Nanobody substitutions against a PadR family transcriptional regulator

The target is a PadR family transcriptional regulator from Bacillota, and the binder is a nanobody.

Target sequence: MSYSDSPMTEAMYYILLALMNPNHGYQLMALIDQVSKGRIKMGPGTLYGVLTRLQKDELIVIVNDDGRRKTYAITEDGKAALKTEYKRLKDMIKDGSLLEERQ

Starting nanobody, the first incumbent, with both chains numbered sequentially: EVQLVESGGGLVQPGGSLRLSCAASGVTFSSYTVGWFRQAPGKGREFVATHARFGGGSRTNYADSVKGRFTISRDNAGNSVYLQMNSLRAEDTAVYYCLFLKVDERLFMFLSEYWGQGTQVTVSS

Co-folded model of the target and the binder:
């Protein structure tokens, strides 16, 4: 049962991060590859599937579409979702601190 | 002055092949991510391929419409990027643009974006 607090996928997390500044669709793959050092594999199908879901959930919006390229940006709801996930991850790292002590 | 020059376009029959080249001049682009986009008349620019560079590796990505037929490659020494286009179809007809991007990893954004002026590819009987 979901109360809208289910964990965000890695793809959603990185796309929202990349859209903290408005950005073009296909350039997101290159940006995420570089920042994540290749850890996040995202082809065009995954990219557009996630963009469609995030737009439907109103976490991102298209801010410009001149027929050549669409420009996306994160919404206030998207920023809130991103900050909630960031805190969740920080808390998990803190809870796992015994891993650093048991070397 | 930074300039990107595409070449290798032309008229080709369906099923044929072309090899596009893009060379940078005016500055060394070894740190840039590179790619190809295309634009058919009356349509927006469409992603074709990218070659993203990152520490310890690289990754290529292709639009579904060209996967298996097109291959992007890069000449690190010459700051050149290539697009080998095989099994060409009428729907591949477009102006092809190369793109060079520099990323600021800390800010999660592009610092600079350079586009070539384009090279025409026409696939017709």
């Amino acid at each position: 049962m979901s109360y809208s607090d289910s964990p965000m996928t890695e793809a959603m997390y990185y796309i929202l991060l990349a859209l903290m500044n408005p950005n073009h669709g296909y350039q997101l793959m290159a940006l995420i590859d570089q920042v994540s050092k290749g850890r996040i594999k995202m082809g065009p199908g995954t990219l557009y599937g996630v963009l469609t879901r995030l737009q439907k959930d109103e976490l991102i919006v298209i801010v410009n579409d001149d027929g050549r390229r669409k420009t996306y940006a994160i919404t206030e709801d998207g920023k809130a979702a991103l900050k909630t996930e960031y805190k969740r991850l920080k808390d998990m790292i803190k809870d796992g601190s015994l891993l650093e002590e048991r070397q | 002055e930074v300039q990107l020059v595409e070449s290798g376009g032309g008229l080709v029959q369906p099923g044929g092949s072309l090899r596009l080249s893009c060379a940078a001049s005016g500055v060394t682009f070894s740190s840039y991510t590179v790619g190809w986009f295309r634009q058919a008349p009356g349509k927006g620019r469409e992603f074709v391929a990218t070659h993203a560079r990152f520490g310890g590796g690289s990754r290529t990505n292709y639009a579904d419409s060209v996967k298996g037929r097109f291959t992007i490659s890069r000449d690190n020494a010459g700051n050149s990027v290539y697009l080998q286009m095989n099994s060409l179809r009428a729907e591949d007809t477009a102006v092809y643009y190369c793109l060079f991007l520099k990323v600021d990893e800390r800010l999660f954004m592009f610092l600079s974006e350079y586009w070539g002026q384009g090279t025409q590819v026409t696939v017709s009987s």

The structures and the effects of substitutions described here are all computed with a structural model; they are likely, but no experiment has verified them.

Step 1. The first substitutions are L99E + F110R, both in CDR3, and together they are predicted to be harmless, ranking level with the starting design, which stays the incumbent. Binder F110 rests against the target's N23, Q27 and L31, while R110 makes no steady contact. E99, like L99 before it, only grazes the target, near Y26 and Q27. Elsewhere, binder M109 gains contact with the target's A18 and L31, and the backbone of R53 hydrogen-bonds to Q34. These gains may offset the lost aromatic contact.

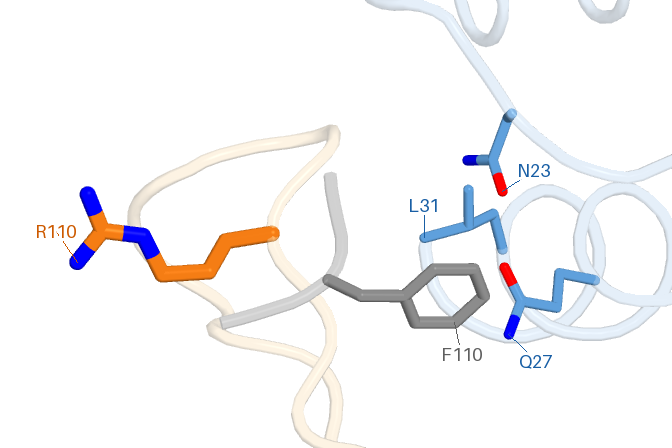
Close-up of F110R, with the old side chain gray, the new one orange and the target's N23, Q27 and L31 blue. In every panel, a dashed line is a polar contact in that particular model; a bond that most other predictions lack is treated as absent in the text.

Step 2. G55F + F108Y changes one residue in CDR2 and one in CDR3 of the starting design. The pair ranks about the same, so the incumbent does not change. Binder F108 sits among the target's Y14, L17, A18, L31 and V35, a largely nonpolar group, whereas G55 only brushes K37. Neither new side chain is placed reliably by the model, so the contacts cannot explain the result. Tyrosine does keep the aromatic ring of phenylalanine while adding a polar hydroxyl.

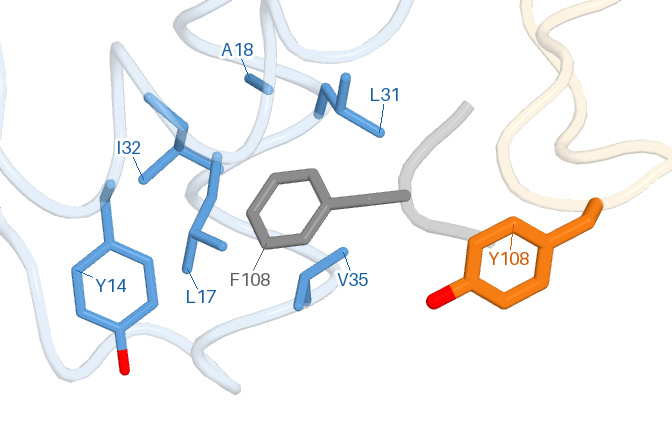
Close-up of F108Y, laid onto the earlier design's pose, with the target's Y14, L17, A18, L31, I32 and V35.

Step 3. Two CDR2 substitutions, A52I + R59K, are tried next on the starting design. They are predicted to be harmless as a pair, and the incumbent stays. Binder R59 forms a salt bridge with the target's D33, touches G38 and K41, and hydrogen-bonds to the backbone of G38. K59 keeps that hydrogen bond but loses the salt bridge, and its positive charge lies close to that of K41. I52 keeps A52's contact with D33 and adds one with Q34. The extra contact from the larger I52 may help offset what K59 gives up.

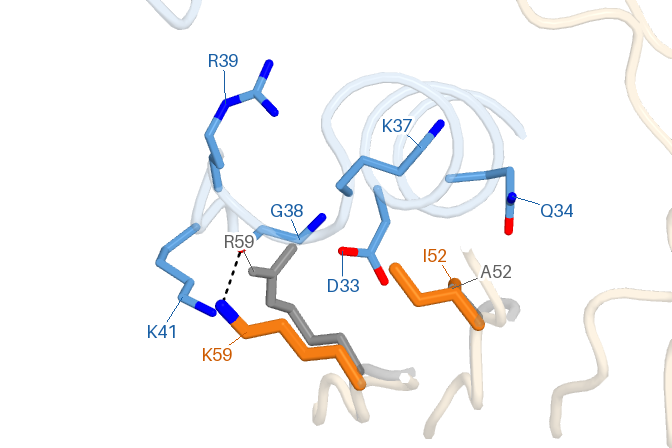
Close-up of A52I and R59K, with the old binder laid onto the new pose, near the target's D33, Q34, K37, G38, R39 and K41.

Step 4. R53Y + F108D pairs a CDR2 substitution with one in CDR3. The result ranks lower than the starting design, which remains the incumbent. R53 only grazes the target's Q34, while F108 has the broad nonpolar contacts described in step 2. Neither replacement is placed with confidence. A likely reason is that aspartate brings a negative charge to a place lined mostly by nonpolar side chains, though the pair does not separate its effect from that of Y53.

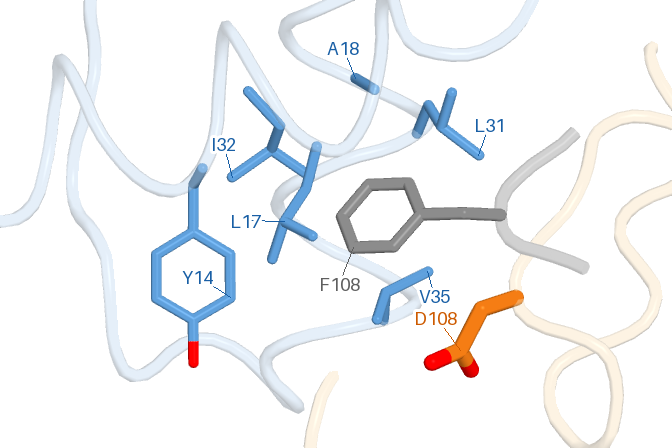
Close-up of F108D, laid onto the earlier design's pose, with the target's Y14, L17, A18, L31, I32 and V35.

Step 5. F108Q stands alone, again on the starting design. It is predicted to be harmless, and the incumbent is unchanged. Glutamine is polar but uncharged, and it replaces a phenylalanine that touches the target's Y14, L17, A18, L31 and V35. The model gives Q108 no dependable position, so the contacts do not show why so large a change in polarity costs so little here.

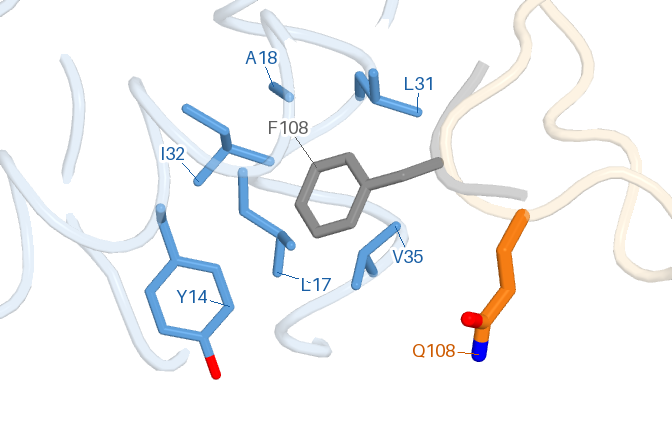
Close-up of F108Q, with the target's Y14, L17, A18, L31, I32 and V35.

Step 6. L101Y + M109F places two aromatic residues in CDR3 of the starting design. Binding is predicted to stay about as strong, and the incumbent is kept. Binder L101 touches the target's Q27; Y101 touches A30 instead. F109 stays as marginal as M109 was, near N21 and L31. The whole binder shifts: T50 gains a hydrogen bond to D33 and R45 a contact with Y26, while F47 loses Y26 and R59 loses its packing against D33. Gains and losses appear to balance.

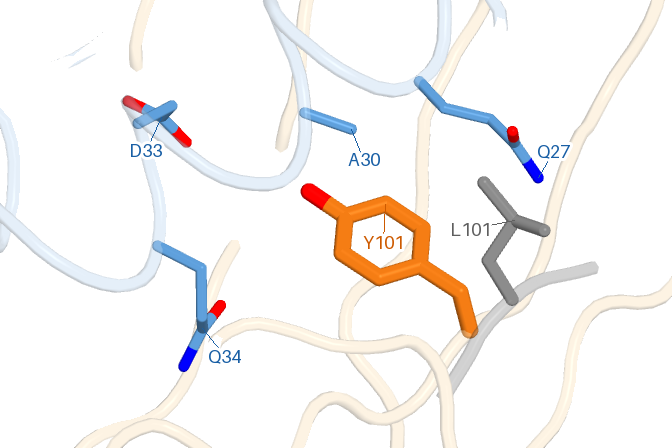
Close-up of L101Y, with the target's Q27, A30, D33 and Q34.

Step 7. F108I + F110V replaces two CDR3 phenylalanines of the starting design with smaller, branched nonpolar residues. The pair is predicted to strengthen binding by a large margin and becomes the new incumbent. I108 keeps contact with the target's L17, A18 and V35 but gives up Y14 and L31; V110 keeps Q27 and L31 but gives up N23. Around them, binder L99 now touches Y26, E113 hydrogen-bonds to Y26, and the backbone of R53 hydrogen-bonds to Q34. The smaller side chains may let the loop settle closer while staying nonpolar, but the two were not tested apart.

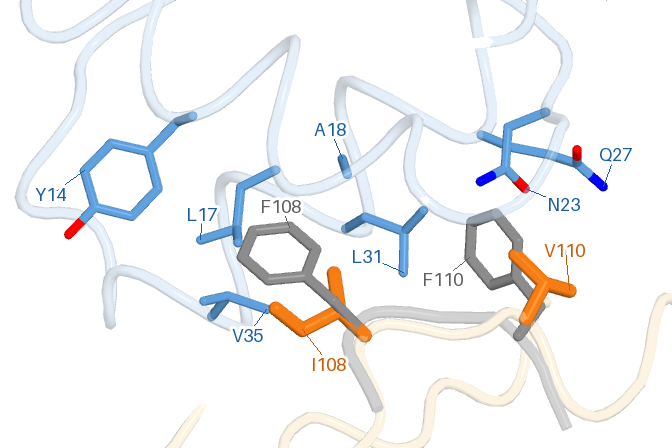
Close-up of F108I and F110V, with the target's Y14, L17, A18, N23, Q27, L31 and V35.

Step 8. E105V, a single CDR3 substitution, builds on the I108 and V110 design. It ranks higher and is carried forward as the incumbent. Binder E105 lies against the target's Q34 and forms a salt bridge with K37. V105 gives up that charge pair, keeps Q34 and gains contact with V35. The likely reason is that a nonpolar side chain suits V35 better than a charged one, enough to outweigh the lost salt bridge.

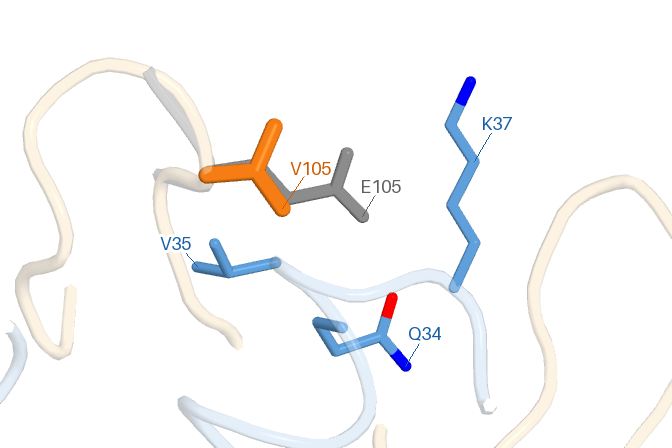
Close-up of E105V, with the target's Q34, V35 and K37.

Step 9. R53Y returns, this time alone and on the new incumbent. It is predicted to be harmless, so the incumbent stays as it is. The hydrogen bond from residue 53 to the target's Q34 comes from the binder's backbone, and it survives the substitution. Binder T33 loses its own hydrogen bond to Q34, with no visible penalty. The side chain at position 53 probably contributes little.

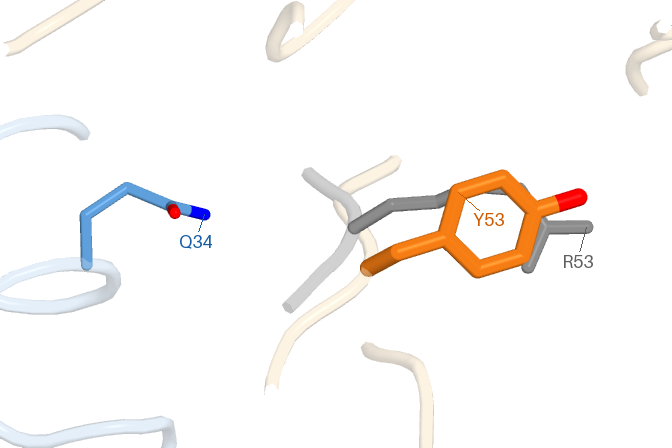
Close-up of R53Y, with the target's Q34.

Step 10. L99W + V110Y introduces two large aromatic residues into CDR3 of the incumbent. Together they are predicted to be very harmful, and they are not kept. Binder L99 touches the target's Y26, and V110 touches Q27 and L31; the model settles on no trustworthy position for either replacement. Size is a plausible cause, since both newcomers are much bulkier than the residues they replace, but the pair leaves open which one does the damage.

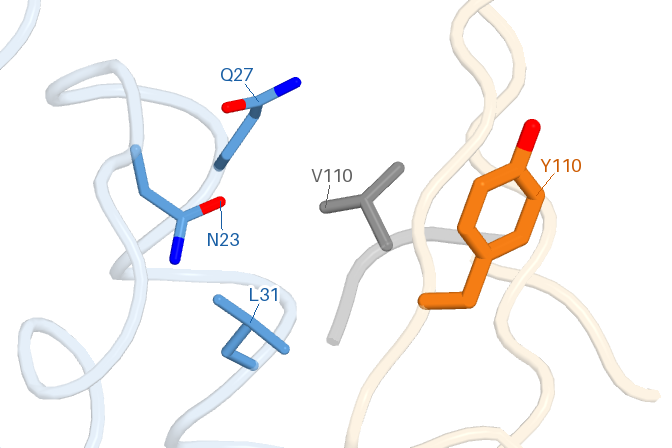
Close-up of V110Y, laid onto the earlier design's pose, with the target's N23, Q27 and L31.

Step 11. F54Y + I108L makes two conservative-looking changes to the incumbent, in CDR2 and CDR3. The outcome is far lower in rank, and the incumbent holds. Y54 keeps the contacts of F54 with the target's K37 and G38. L108 keeps L17 and V35, loses A18, and gains a hydrogen bond from its backbone to N21. These modest differences do not explain so large a predicted drop, nor do they show which substitution causes it.

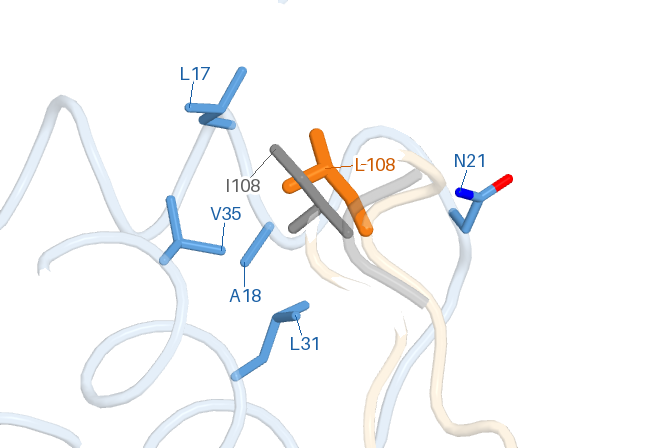
Close-up of I108L, with the target's L17, A18, N21, L31 and V35.

Step 12. F54E + V110Q puts a negative charge in CDR2 and a polar amide in CDR3. Binding is predicted to weaken greatly, and the incumbent is retained. Binder F54 lies against the target's K37 and G38, and V110 against Q27 and L31. Neither E54 nor Q110 is placed reliably, even though K37 might seem a natural partner for an acid. The shared loss of nonpolar character may be to blame, with the two contributions unresolved.

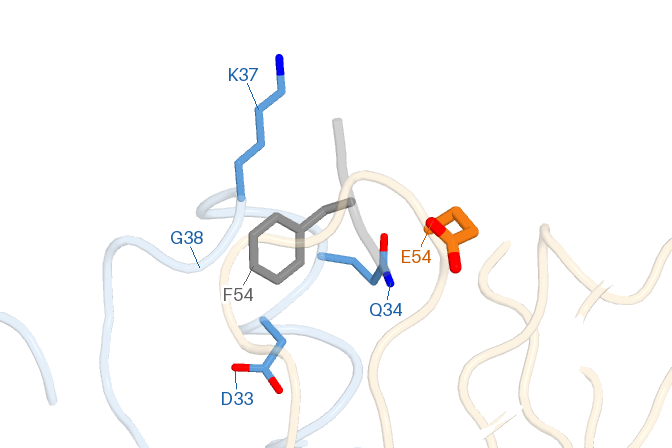
Close-up of F54E, laid onto the earlier design's pose, with the target's D33, Q34, K37 and G38.

Step 13. V105T + V110A trims or polarizes two CDR3 valines of the incumbent. This pair too is predicted to be very harmful, so both valines stay. V105 touches the target's Q34 and V35, and V110 touches Q27 and L31. Threonine is similar in size to valine but carries a hydroxyl; alanine is nonpolar but smaller. Each offers less nonpolar surface, which may explain the loss, although the model positions neither with confidence.

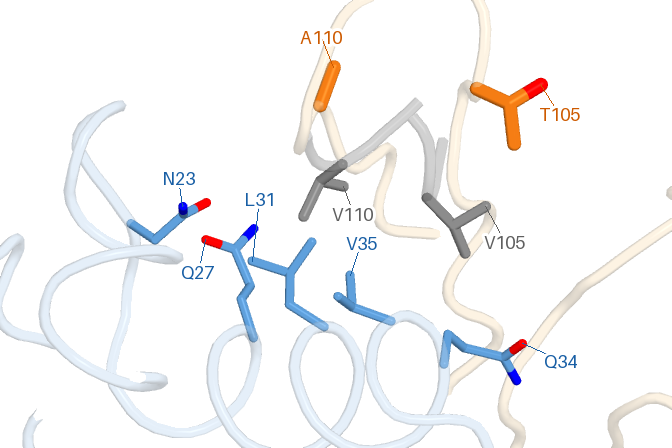
Close-up of V105T and V110A, laid onto the earlier design's pose, with the target's N23, Q27, L31, Q34 and V35.

Step 14. I108R is a lone CDR3 substitution on the incumbent. It ranks far lower and is dropped. I108 touches the target's L17, A18 and V35; R108 keeps only L17, and the neighboring V110 loses L31. The probable reason is that a long, positively charged side chain suits these nonpolar residues poorly. Here the predicted harm belongs to one substitution alone.

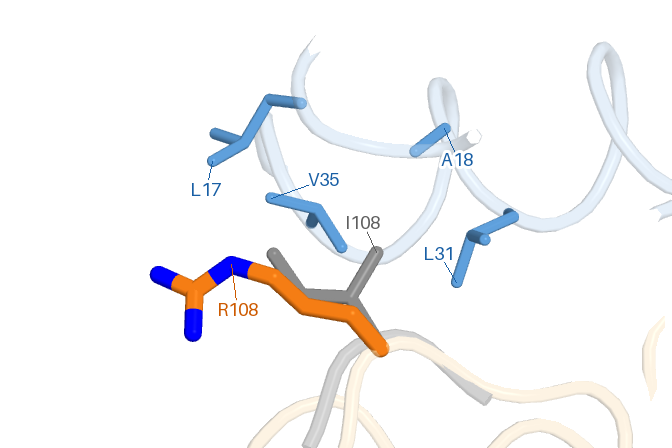
Close-up of I108R, with the target's L17, A18, L31 and V35.

Step 15. V105Y + E113D alters both a nonpolar and an acidic position in the incumbent's CDR3. The pair is predicted to weaken binding severely, and the incumbent remains. Y105 keeps V35 but loses the target's Q34. E113 hydrogen-bonds to Y26 and Q27 and forms a salt bridge with R69; D113 keeps only the hydrogen bond to Y26. Aspartate has the same charge but is shorter, so it may fail to reach R69. How much Y105 adds to the harm is unknown.

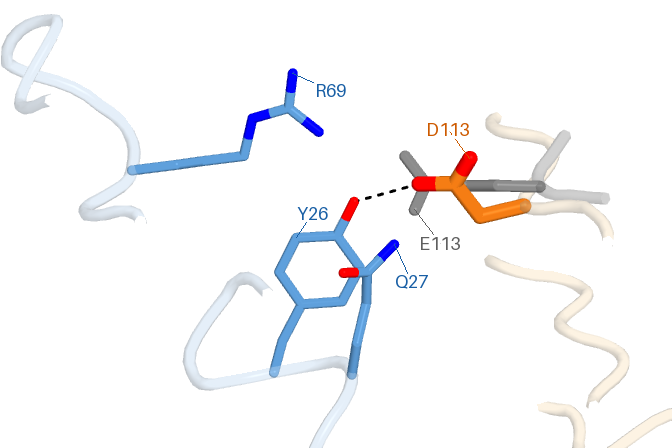
Close-up of E113D, with the target's Y26, Q27 and R69.

Step 16. I108Y tests an aromatic residue alone at this CDR3 position of the incumbent. It is predicted to be harmful, and isoleucine stays. Y108 keeps contact with the target's L17 and V35, loses A18, and gains a hydrogen bond from its backbone to N21. The added bulk and polar hydroxyl may fit less well than isoleucine in this design, even though F108Y, paired with G55F, was harmless in the starting one.

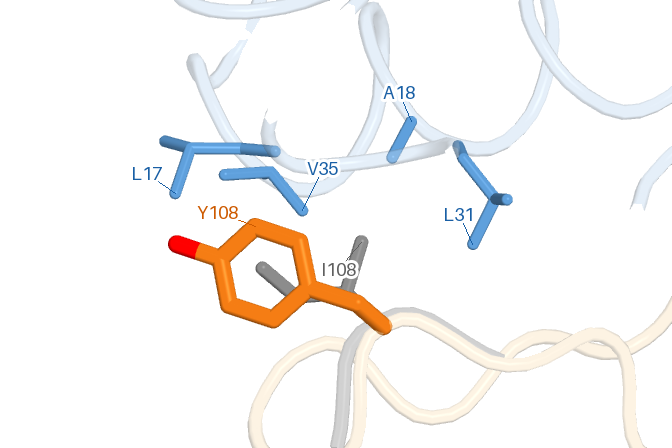
Close-up of I108Y, with the target's L17, A18, L31 and V35.

Step 17. R53K swaps one positive CDR2 residue of the incumbent for another. The change is predicted to be harmless, and the incumbent is left alone. The backbone hydrogen bond from R53 to the target's Q34 disappears, and K53 makes only slight contact there. As with Y53 in step 9, the prediction hardly responds, which suggests that this position carries little of the binding.

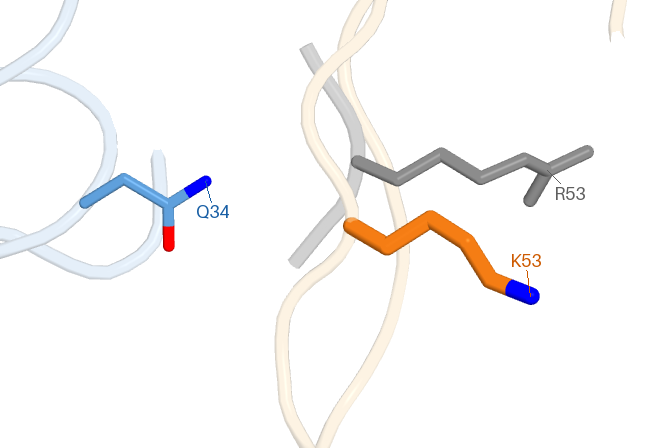
Close-up of R53K, with the target's Q34.

Step 18. A52S + V103I adjusts CDR2 and CDR3 of the incumbent together. The pair ranks higher and replaces it. S52 keeps A52's contact with the target's D33 and adds a hydrogen bond to it. I103 keeps V103's contacts with L31 and Q34 and adds A30, while the backbone of binder Y32 gains a hydrogen bond to Q34. A small polar group beside an acid and a slightly larger nonpolar one beside A30 and L31 are both sensible matches, but their shares of the gain are not separated.

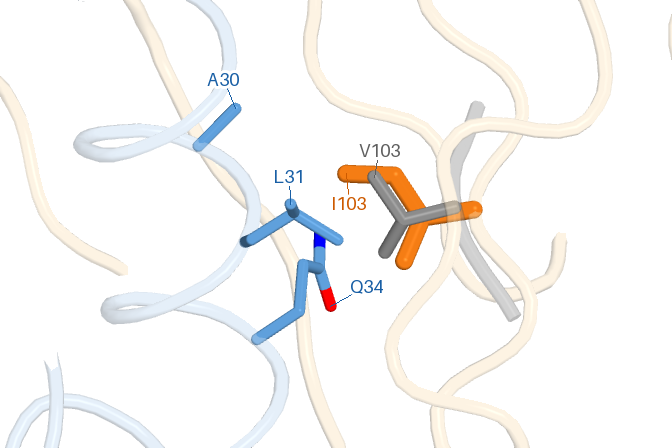
Close-up of V103I, with the target's A30, L31 and Q34.

The overall best is the design from step 18, which carries A52S + V103I + E105V + F108I + F110V. It ranks far higher than the starting design, and the model is moderately confident in its interface.

Final nanobody sequence: EVQLVESGGGLVQPGGSLRLSCAASGVTFSSYTVGWFRQAPGKGREFVATHSRFGGGSRTNYADSVKGRFTISRDNAGNSVYLQMNSLRAEDTAVYYCLFLKIDVRLIMVLSEYWGQGTQVTVSS

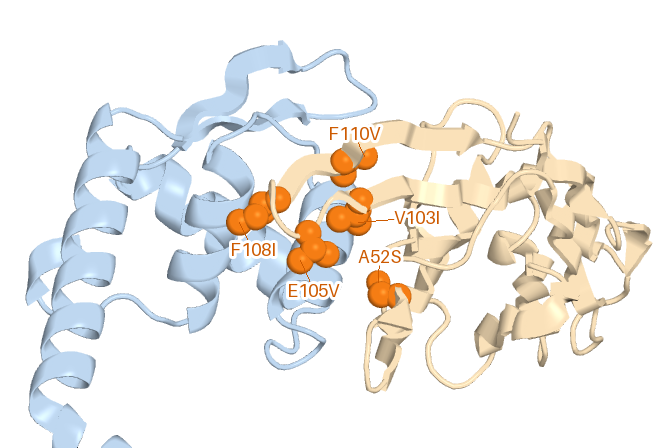
The whole final complex, with the target pale blue, the binder pale orange and the side chains that differ from the start shown as orange spheres.

What this target wants from a binder, as far as the predictions go, is a CDR3 that presents compact nonpolar side chains, with polar and charged contacts around them. Position 108 faces the target's L17, A18 and V35, and isoleucine is favored there: in the improved design, arginine alone is far worse and tyrosine alone is worse. Leucine also fell far behind, but only alongside F54Y. The starting design was more forgiving, tolerating glutamine at 108.

Valine is favored at 105, beside Q34 and V35, where it beat glutamate on its own. At 110, beside Q27 and L31, valine arrived as part of a winning pair, and pairs containing tyrosine, glutamine or alanine there all fell far behind. Isoleucine at 103, against A30, L31 and Q34, is favored together with S52, which hydrogen-bonds to D33.

Among the charged positions, E113 is worth keeping for its salt bridge with R69 and its hydrogen bonds to Y26 and Q27, though its shortening was tested only with V105Y. R59 pairs with D33; lysine was tolerated there, but only beside I52 in the starting design. F54 lies over K37 and G38, and both pairs that changed it did badly. Position 53 is the freest, accepting tyrosine or lysine in the improved design.

The predictions advise against placing charge at 108, and against bulky or polar replacements at the CDR3 valines. They also caution against judging by contacts alone: a lost salt bridge accompanied a gain at 105, and nearly unchanged contacts accompanied a large loss in step 11.